A tryptophan, flanked by leucines on a helix, is the most distinctive residue of the site we are looking at. Our target is an SCP2 domain-containing protein from Halobacteria, possibly just one domain of it, and our binder is a minibinder of 71 residues. Every structure and binding effect here, however believable, is computed rather than measured.

Here is the target: MSSFPSEEWVESAATALAADEQFARASRAFSTTIRFDFGETACAFGVDEGELTVYDDPELVSWAFALRAPETVWQQMLSETPPAPYHDLLGAWLRGDLVLEGDLKTAIQHLRALKRTLEVFREVDDE

And here is the starting binder: SFNWRPVIRKLQRAILFLITAKELYDDLGDGKVDLDELEEILDEFFRALREALREEIEEEAEKAANGGNNQ

Here is the predicted structure of the unmutated complex.
Amino acid sequence: MSSFPSEEWVESAATALAADEQFARASRAFSTTIRFDFGETACAFGVDEGELTVYDDPELVSWAFALRAPETVWQQMLSETPPAPYHDLLGAWLRGDLVLEGDLKTAIQHLRALKRTLEVFREVDDE
Amino acid sequence: SFNWRPVIRKLQRAILFLITAKELYDDLGDGKVDLDELEEILDEFFRALREALREEIEEEAEKAANGGNNQ
């Protein structure tokens, strides 16, 4: 059984995202650092004009914004057929189940890249 | 009775989003986001907002109409 959000899953997800051309195109105009907080685990990566750098220790990273939710919320958002409020980031955020910390302007600027990130993460979990 | 707090919280988040979107609009000239991207962001936002508000309003109206026991 896949162990979302295990360190192994997180490493696979970051690798898949680093290789994703749609994410690279969606993030070409921006340079930022993003943290995803899954509860017990987290990942952080830098985006520099579409190029993704995965940081070894997300707790040592100075991030511009972070997306935080309980593991159970992420499990629903990353499921193959997410329920209505969890099929996109904005729905979960409007409900207050997904918390955006930090630079809201930068997060909104990256919204298309974040949507693609969710799609990529779903493929890793789905196997 | 109808509880307006969850609806108001969503509207508060919507206002914050729109204020931020205006800042992005003011920044169009510096190339960080173009108009097509901003239009997509706004389209998706209003779709998500309408869905979130409709769900909440239907949920609260159902509770008010049935005294909390509809099934």

The target offers a hydrophobic patch made of Leu90, Trp93, Leu94, Leu104, Ile108 and Leu111, with the positive charges of Arg95, Lys105, Arg112 and Lys115 alongside. The binder lays two helices across it. Each mutant is made from the best design so far and compared with it, and a replacement carries forward only when the prediction improves.

We begin in the binder's first helix with p.Phe17Tyr. The phenylalanine rests against the target's Leu90, Trp93 and Ile108. This mutant is predicted to bind worse. Tyrosine keeps the same neighbours, so the likely cost is a polar hydroxyl in greasy surroundings. The binder's Ile41 also loses touch with the target's Leu111.

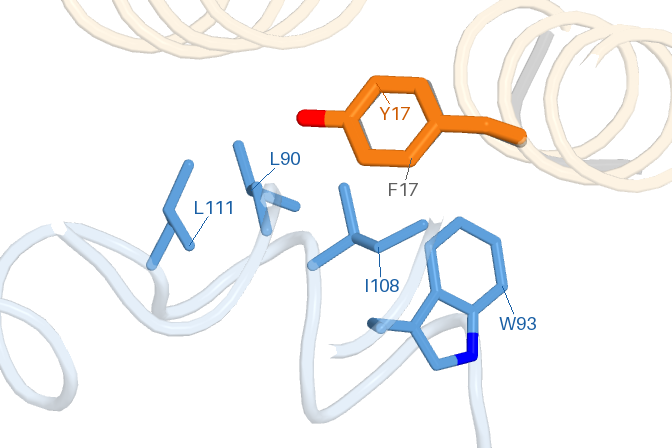
The replacement p.Phe17Tyr, with the old side chain in gray, the new one in orange, and the target's Leu90, Trp93, Ile108 and Leu111 in blue. In every panel, a dashed line is a polar contact in that particular model; the text follows the consensus of the predictions, so the two can differ.

Further along that helix, p.Leu24Arg replaces a leucine lying against the target's Lys105, Ile108 and Gln109. The result is a far poorer predicted binder. It cannot be placed reliably on the target, so we have no new contacts to read. Plausibly, a long, positive side chain suits neither the hydrophobic Ile108 nor the positive Lys105.

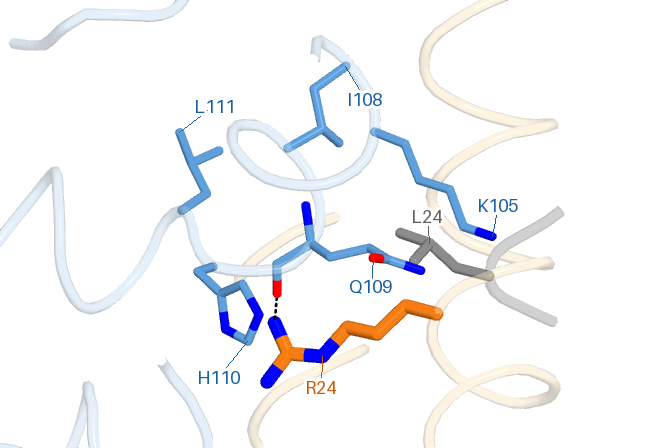
Here p.Leu24Arg appears with the target's Lys105, Ile108 and Gln109.

In the second helix, p.Glu56Gln removes the charge from a glutamate that has no lasting contact with the target. The mutant is predicted to bind better and becomes the best design so far. Glutamine finds no regular partner either, and the binder's Ala52 loses contact with the target's Leu94. The contacts do not explain this gain.

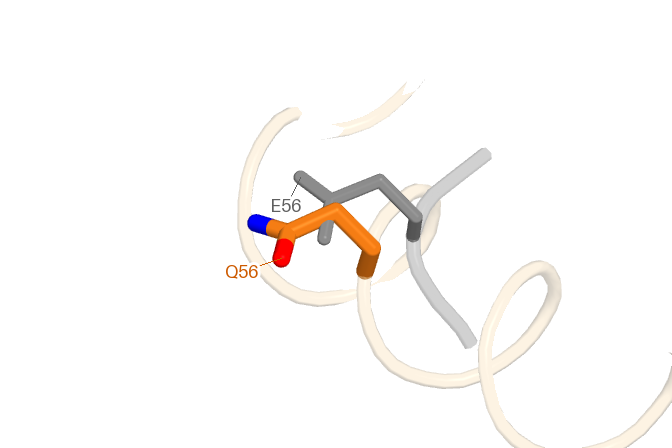
The site of p.Glu56Gln, with no target residue near enough to draw.

Back in the first helix, we have p.Arg13Gln. The arginine lies along the target's Trp93 and Leu94 and hydrogen bonds to the backbone of each. Predicted binding is about the same, so arginine stays. Glutamine still touches both residues and keeps the bond to Trp93, which suggests that the bond to Leu94 is dispensable.

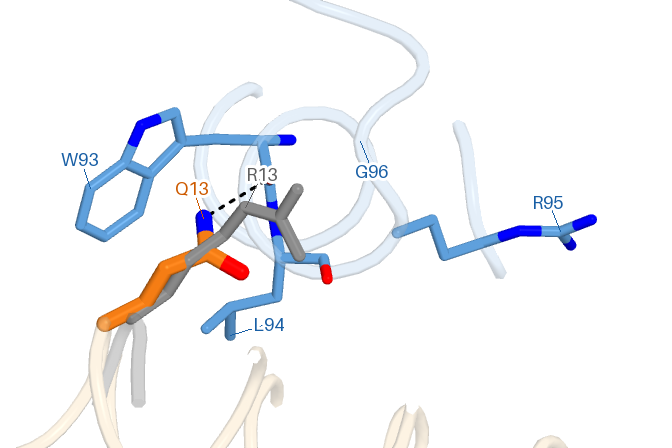
A view of p.Arg13Gln beside the target's Trp93, Leu94 and Arg95.

With p.Ile41Val, we shorten a second-helix side chain that touches the target's Leu111. This is a poorer predicted binder. Valine has just one carbon fewer, yet it no longer holds any contact with the target. Reach appears to matter here.

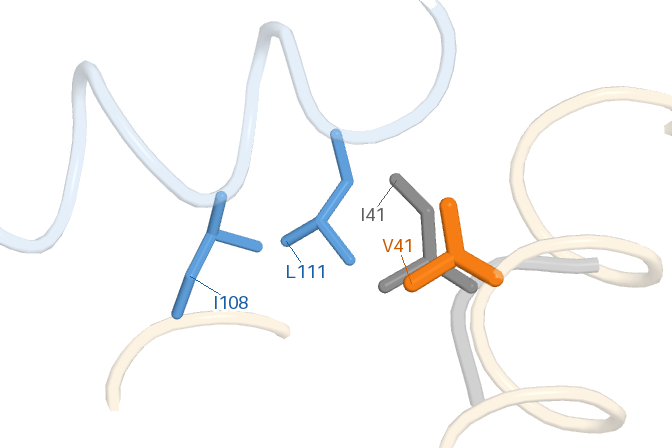
The target's Ile108 and Leu111 are shown with p.Ile41Val.

About a turn away, p.Glu44Asp shortens a glutamate that forms a salt bridge with the target's Lys115. The mutant is predicted to bind about as well, and we keep glutamate. Aspartate makes the same bridge, perhaps because the flexible lysine can adjust to a shorter partner.

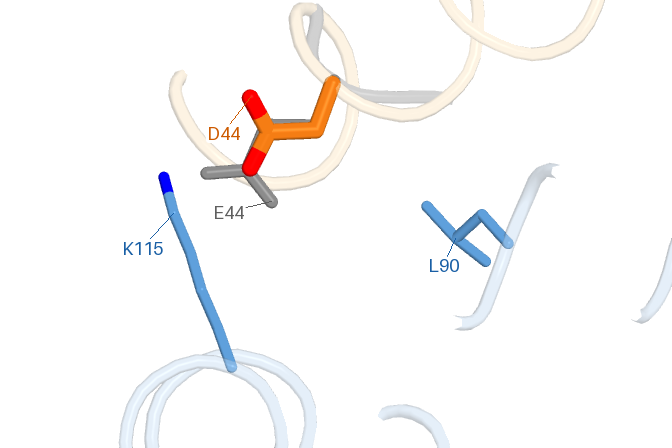
Here p.Glu44Asp is drawn with the target's Leu90 and Lys115.

Now take p.Ala14Leu, in the first helix, where alanine only grazes the target's Leu94. This one is predicted to bind worse. Leucine gains no stable contact, while the binder's Arg13 loses its bond to the Leu94 backbone, and its Leu16 and Phe17 part from the target's Leu104 and Leu90, respectively. The added bulk probably disturbs how the helix sits.

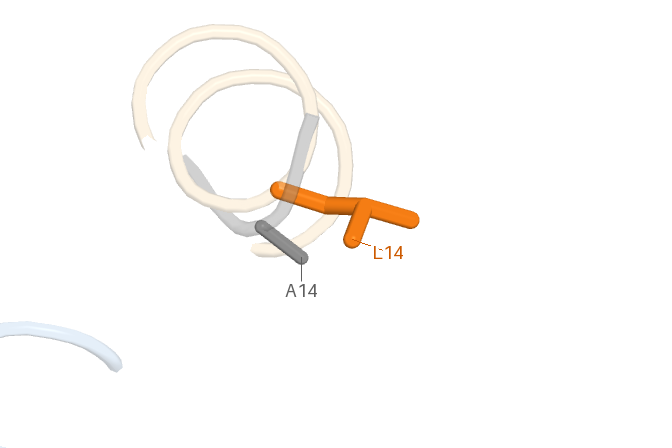
The replacement p.Ala14Leu, with no target residue within drawing distance.

We return to the second helix for p.Glu44Trp, exchanging the acidic partner of the target's Lys115 for a large aromatic ring. Predicted binding hardly changes, and glutamate stays. The salt bridge is gone, but tryptophan spreads over the target's Asp88, Leu90, Leu111 and Lys115. That extra packing may make up for the lost charge pair.

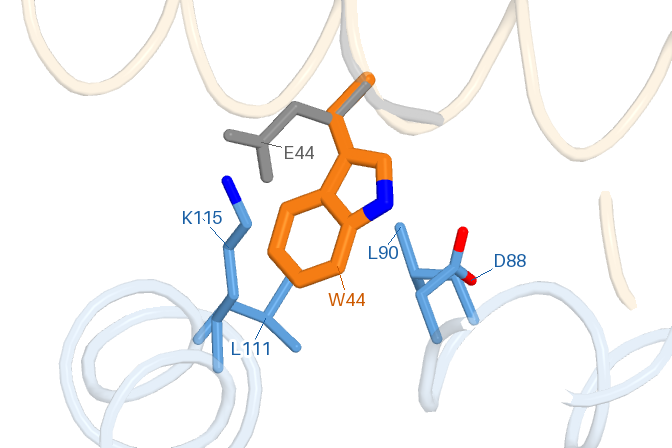
A view of p.Glu44Trp among the target's Asp88, Leu90, Leu111 and Lys115.

The replacement p.Lys10Asp reverses the charge of a first-helix lysine that leans on the target's Arg95. It gives a much poorer predicted binder. You might expect aspartate to pair with that arginine, but it only brushes Arg95 and Leu94. The binder's Glu55 also loses its salt bridge to Arg95, and new contacts elsewhere do not compensate. One reading is that this position needs nonpolar carbons, which lysine's long stem supplies and aspartate largely lacks.

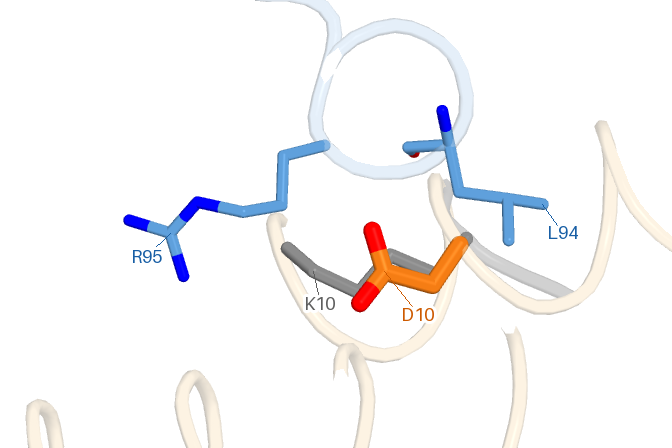
The target's Leu94 and Arg95 are shown with p.Lys10Asp.

Next, p.Leu24Ile moves the branch point of the first-helix leucine that meets the target's Lys105, Ile108 and Gln109. We get a better predicted binder, so the best design so far now carries Ile24 and Gln56. Isoleucine keeps the same partners, while in the binder's loop Asp30 gains a hydrogen bond to the target's Gln109 and Lys32 settles against it. The new shape may let the loop sit closer.

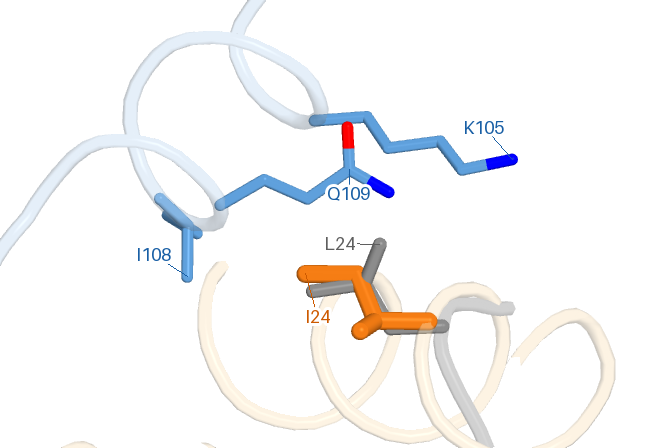
Here p.Leu24Ile faces the target's Lys105, Ile108 and Gln109.

At the same position, p.Ile24Trp enlarges the side chain touching the target's Lys105, Ile108 and Gln109. The mutant is predicted to bind far worse. Tryptophan reaches those same residues, but the binder's Asp30 and Lys32 let go of Gln109, and its Arg13 loses the bond to the target's Leu94 backbone. The ring is probably too bulky for a close fit.

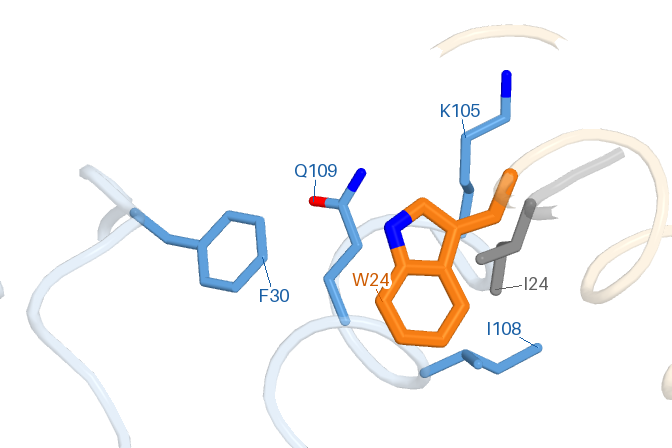
A view of p.Ile24Trp with the target's Phe30, Lys105, Ile108 and Gln109.

Early in the second helix, p.Glu37Tyr replaces a glutamate that lies against the target's Arg112 in a salt bridge. It is an equally good predicted binder, or nearly so, and we keep glutamate. Tyrosine contacts the target's Gln109 and Arg112 and hydrogen bonds to the backbone of Ile108, Gln109 and Leu111, while the binder's Asp30 loses its bond to Gln109. This looks like an even trade.

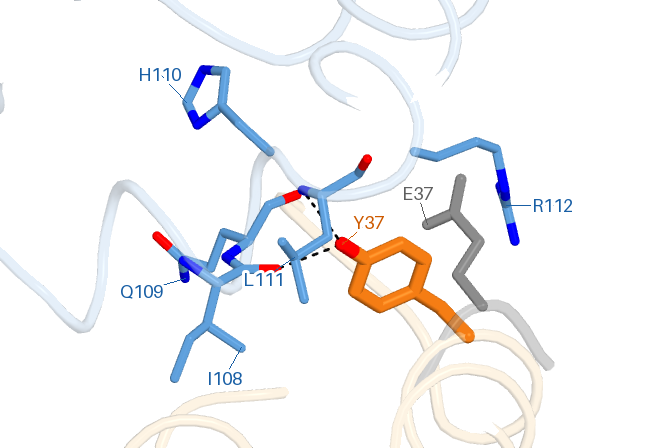
The replacement p.Glu37Tyr beside the target's stretch from Ile108 to Arg112.

In the binder's loop, p.Val33Leu lengthens a valine that touches the target's Gln109. Predicted binding stays level, so valine remains. Leucine only skims Gln109 and the binder's Asp30 loses its bond there, while its Phe17 picks up the target's Leu111. The loop seems to tolerate some rearrangement.

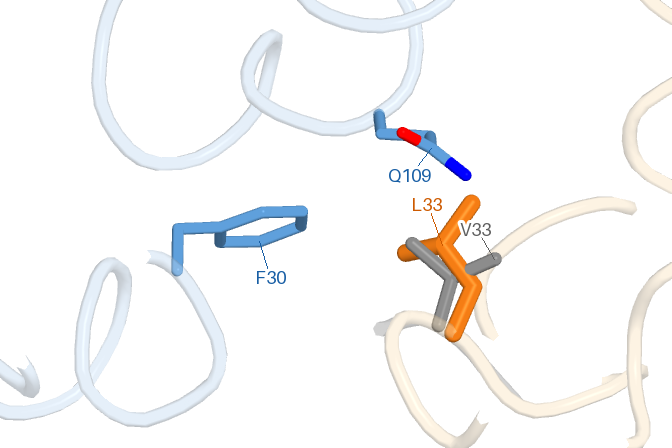
Here p.Val33Leu appears with the target's Phe30 and Gln109.

With p.Ile41Trp, we put a large ring where the second helix meets the target's Leu111. This mutant is predicted to bind much worse. Tryptophan touches Ile108 and Gln109 as well as Leu111, but the binder's Asp30, Lys32 and Val33 all come away from Gln109. The ring likely wins its contacts by crowding out the loop.

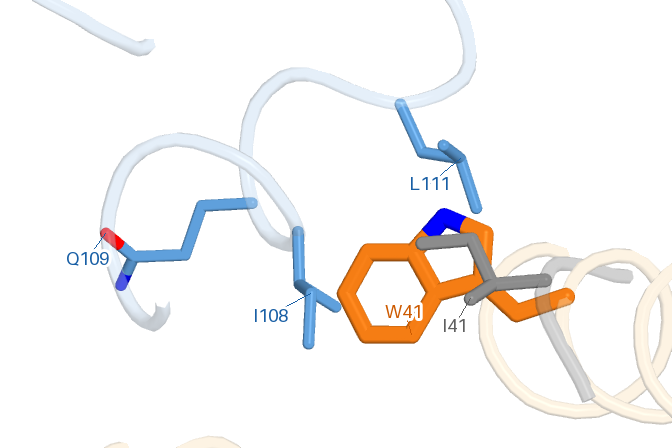
The target's Ile108, Gln109 and Leu111 are shown with p.Ile41Trp.

The replacement p.Ile41Lys swaps that same isoleucine, the partner of the target's Leu111, for a positive side chain. The outcome is a far poorer predicted binder. Lysine finds no lasting partner, the whole binder shifts, and its Asp30 and Lys32 lose the target's Gln109. Burying an unpaired charge is costly, which may be why the binder moves.

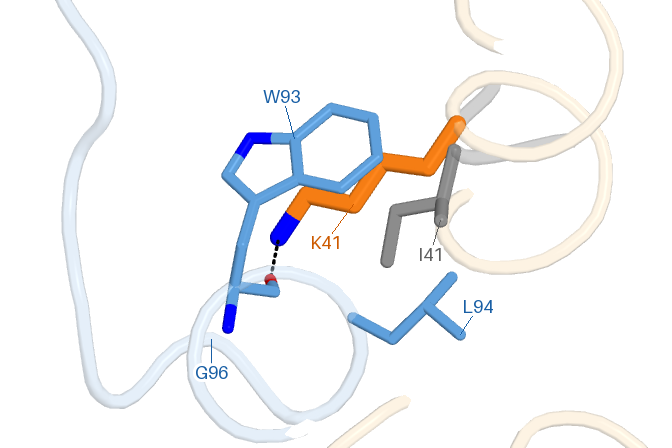
A view of p.Ile41Lys, with the old binder laid onto the new pose and the target's Trp93, Leu94 and Gly96 drawn.

Now two replacements arrive together, p.Lys10Val in the first helix and p.Asp34Thr in the loop. The lysine rests on the target's Arg95, while the aspartate has no regular contact. The pair is predicted to bind better, and both enter the best design so far. Val10 meets the target's Leu94, as does the binder's Ala52, and Thr34 remains unengaged. The binder's Glu59 takes over from Glu55 in the salt bridge to Arg95. Better hydrophobic cover of Leu94 is a plausible reason, but we cannot credit either replacement alone.

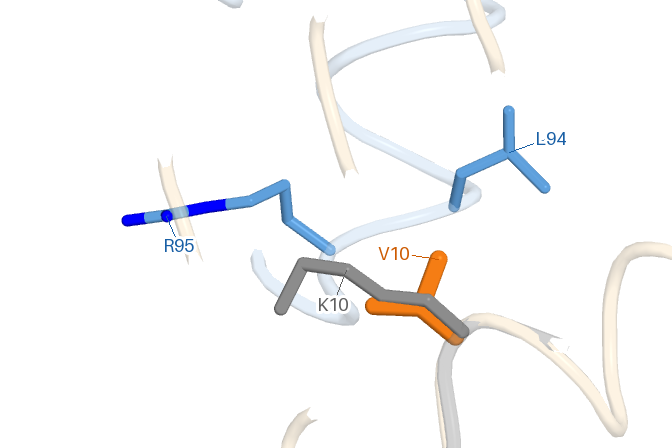
Here p.Lys10Val is drawn with the target's Leu94 and Arg95.

Another pair combines p.Val10Ile in the first helix with p.Glu51Val in the second. The old valine touches the target's Leu94, and the glutamate touches its Ala84 and hydrogen bonds to its His87. Predicted binding is essentially unchanged, so neither is kept. Ile10 reaches both Leu94 and Arg95, while Val51 retains Ala84 but gives up the hydrogen bond. The binder's Gln56 gains a bond to Arg95, and its Ala52 loses Leu94. Gains and losses may cancel.

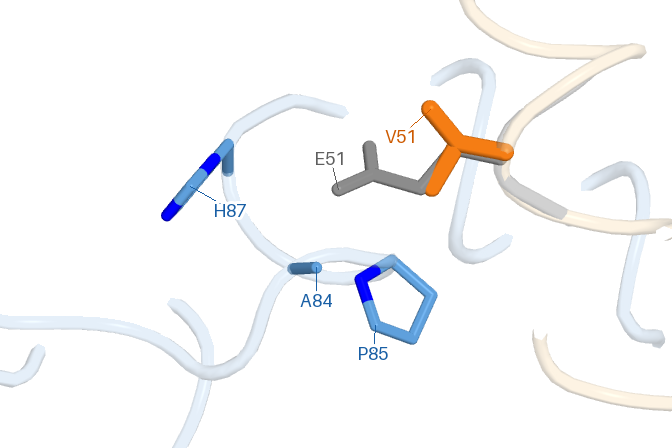
The replacement p.Glu51Val beside the target's Ala84, Pro85 and His87.

Further down the second helix, p.Glu59Trp replaces the glutamate that bridges to the target's Arg95. The mutant is predicted to bind worse. Tryptophan makes no sustained contact, and the binder's Phe45 and Ala52 lose the target's Leu94 and Arg95, respectively. Here a salt bridge seems to be surrendered with no packing in return.

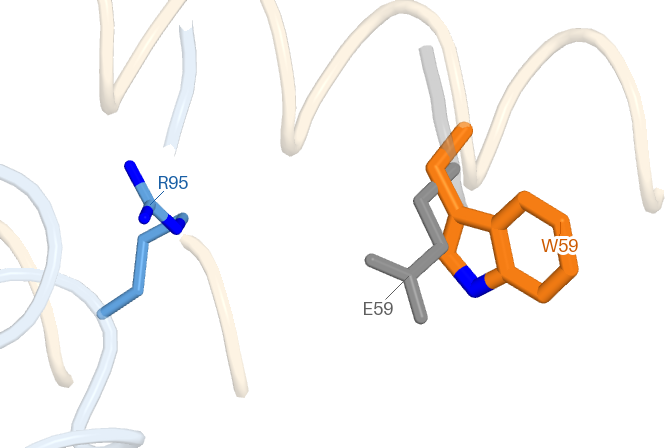
The target's Arg95 is shown with p.Glu59Trp.

The best design overall therefore carries p.Lys10Val, p.Leu24Ile, p.Asp34Thr and p.Glu56Gln. It is predicted to bind far better than the start, and its interface is modelled with confidence.

Here is its sequence: SFNWRPVIRVLQRAILFLITAKEIYDDLGDGKVTLDELEEILDEFFRALREALREQIEEEAEKAANGGNNQ

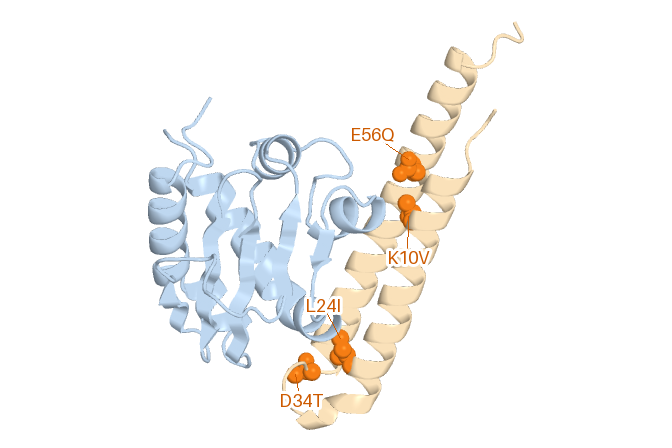
The whole final complex, with the target in pale blue, the binder in pale orange, and side chains that differ from the start as orange spheres.

So what does this target want? The predictions favor a closely fitted hydrophobic face. On the binder, that means phenylalanine over tyrosine at position 17, against the target's Leu90, Trp93 and Ile108, with isoleucine at 24 beside Ile108 and isoleucine at 41 reaching Leu111. They favor a small residue at binder position 14, and valine at 10 against the target's Leu94, at least in the company of Thr34. Glutamine is preferred to glutamate at 56, for reasons the contacts leave open.

Around that face, the favored design sets its Asp27 against the target's Lys105, Glu37 and Glu40 against Arg112, Glu44 against Lys115, and Glu59 against Arg95. An aromatic ring can stand in at binder positions 37 and 44, where it finds contacts of its own, but tryptophan at 59 finds none and fares worse. Above all, the predictions argue against a positive charge or a bulky ring at binder positions 24 and 41, and against aspartate at 10.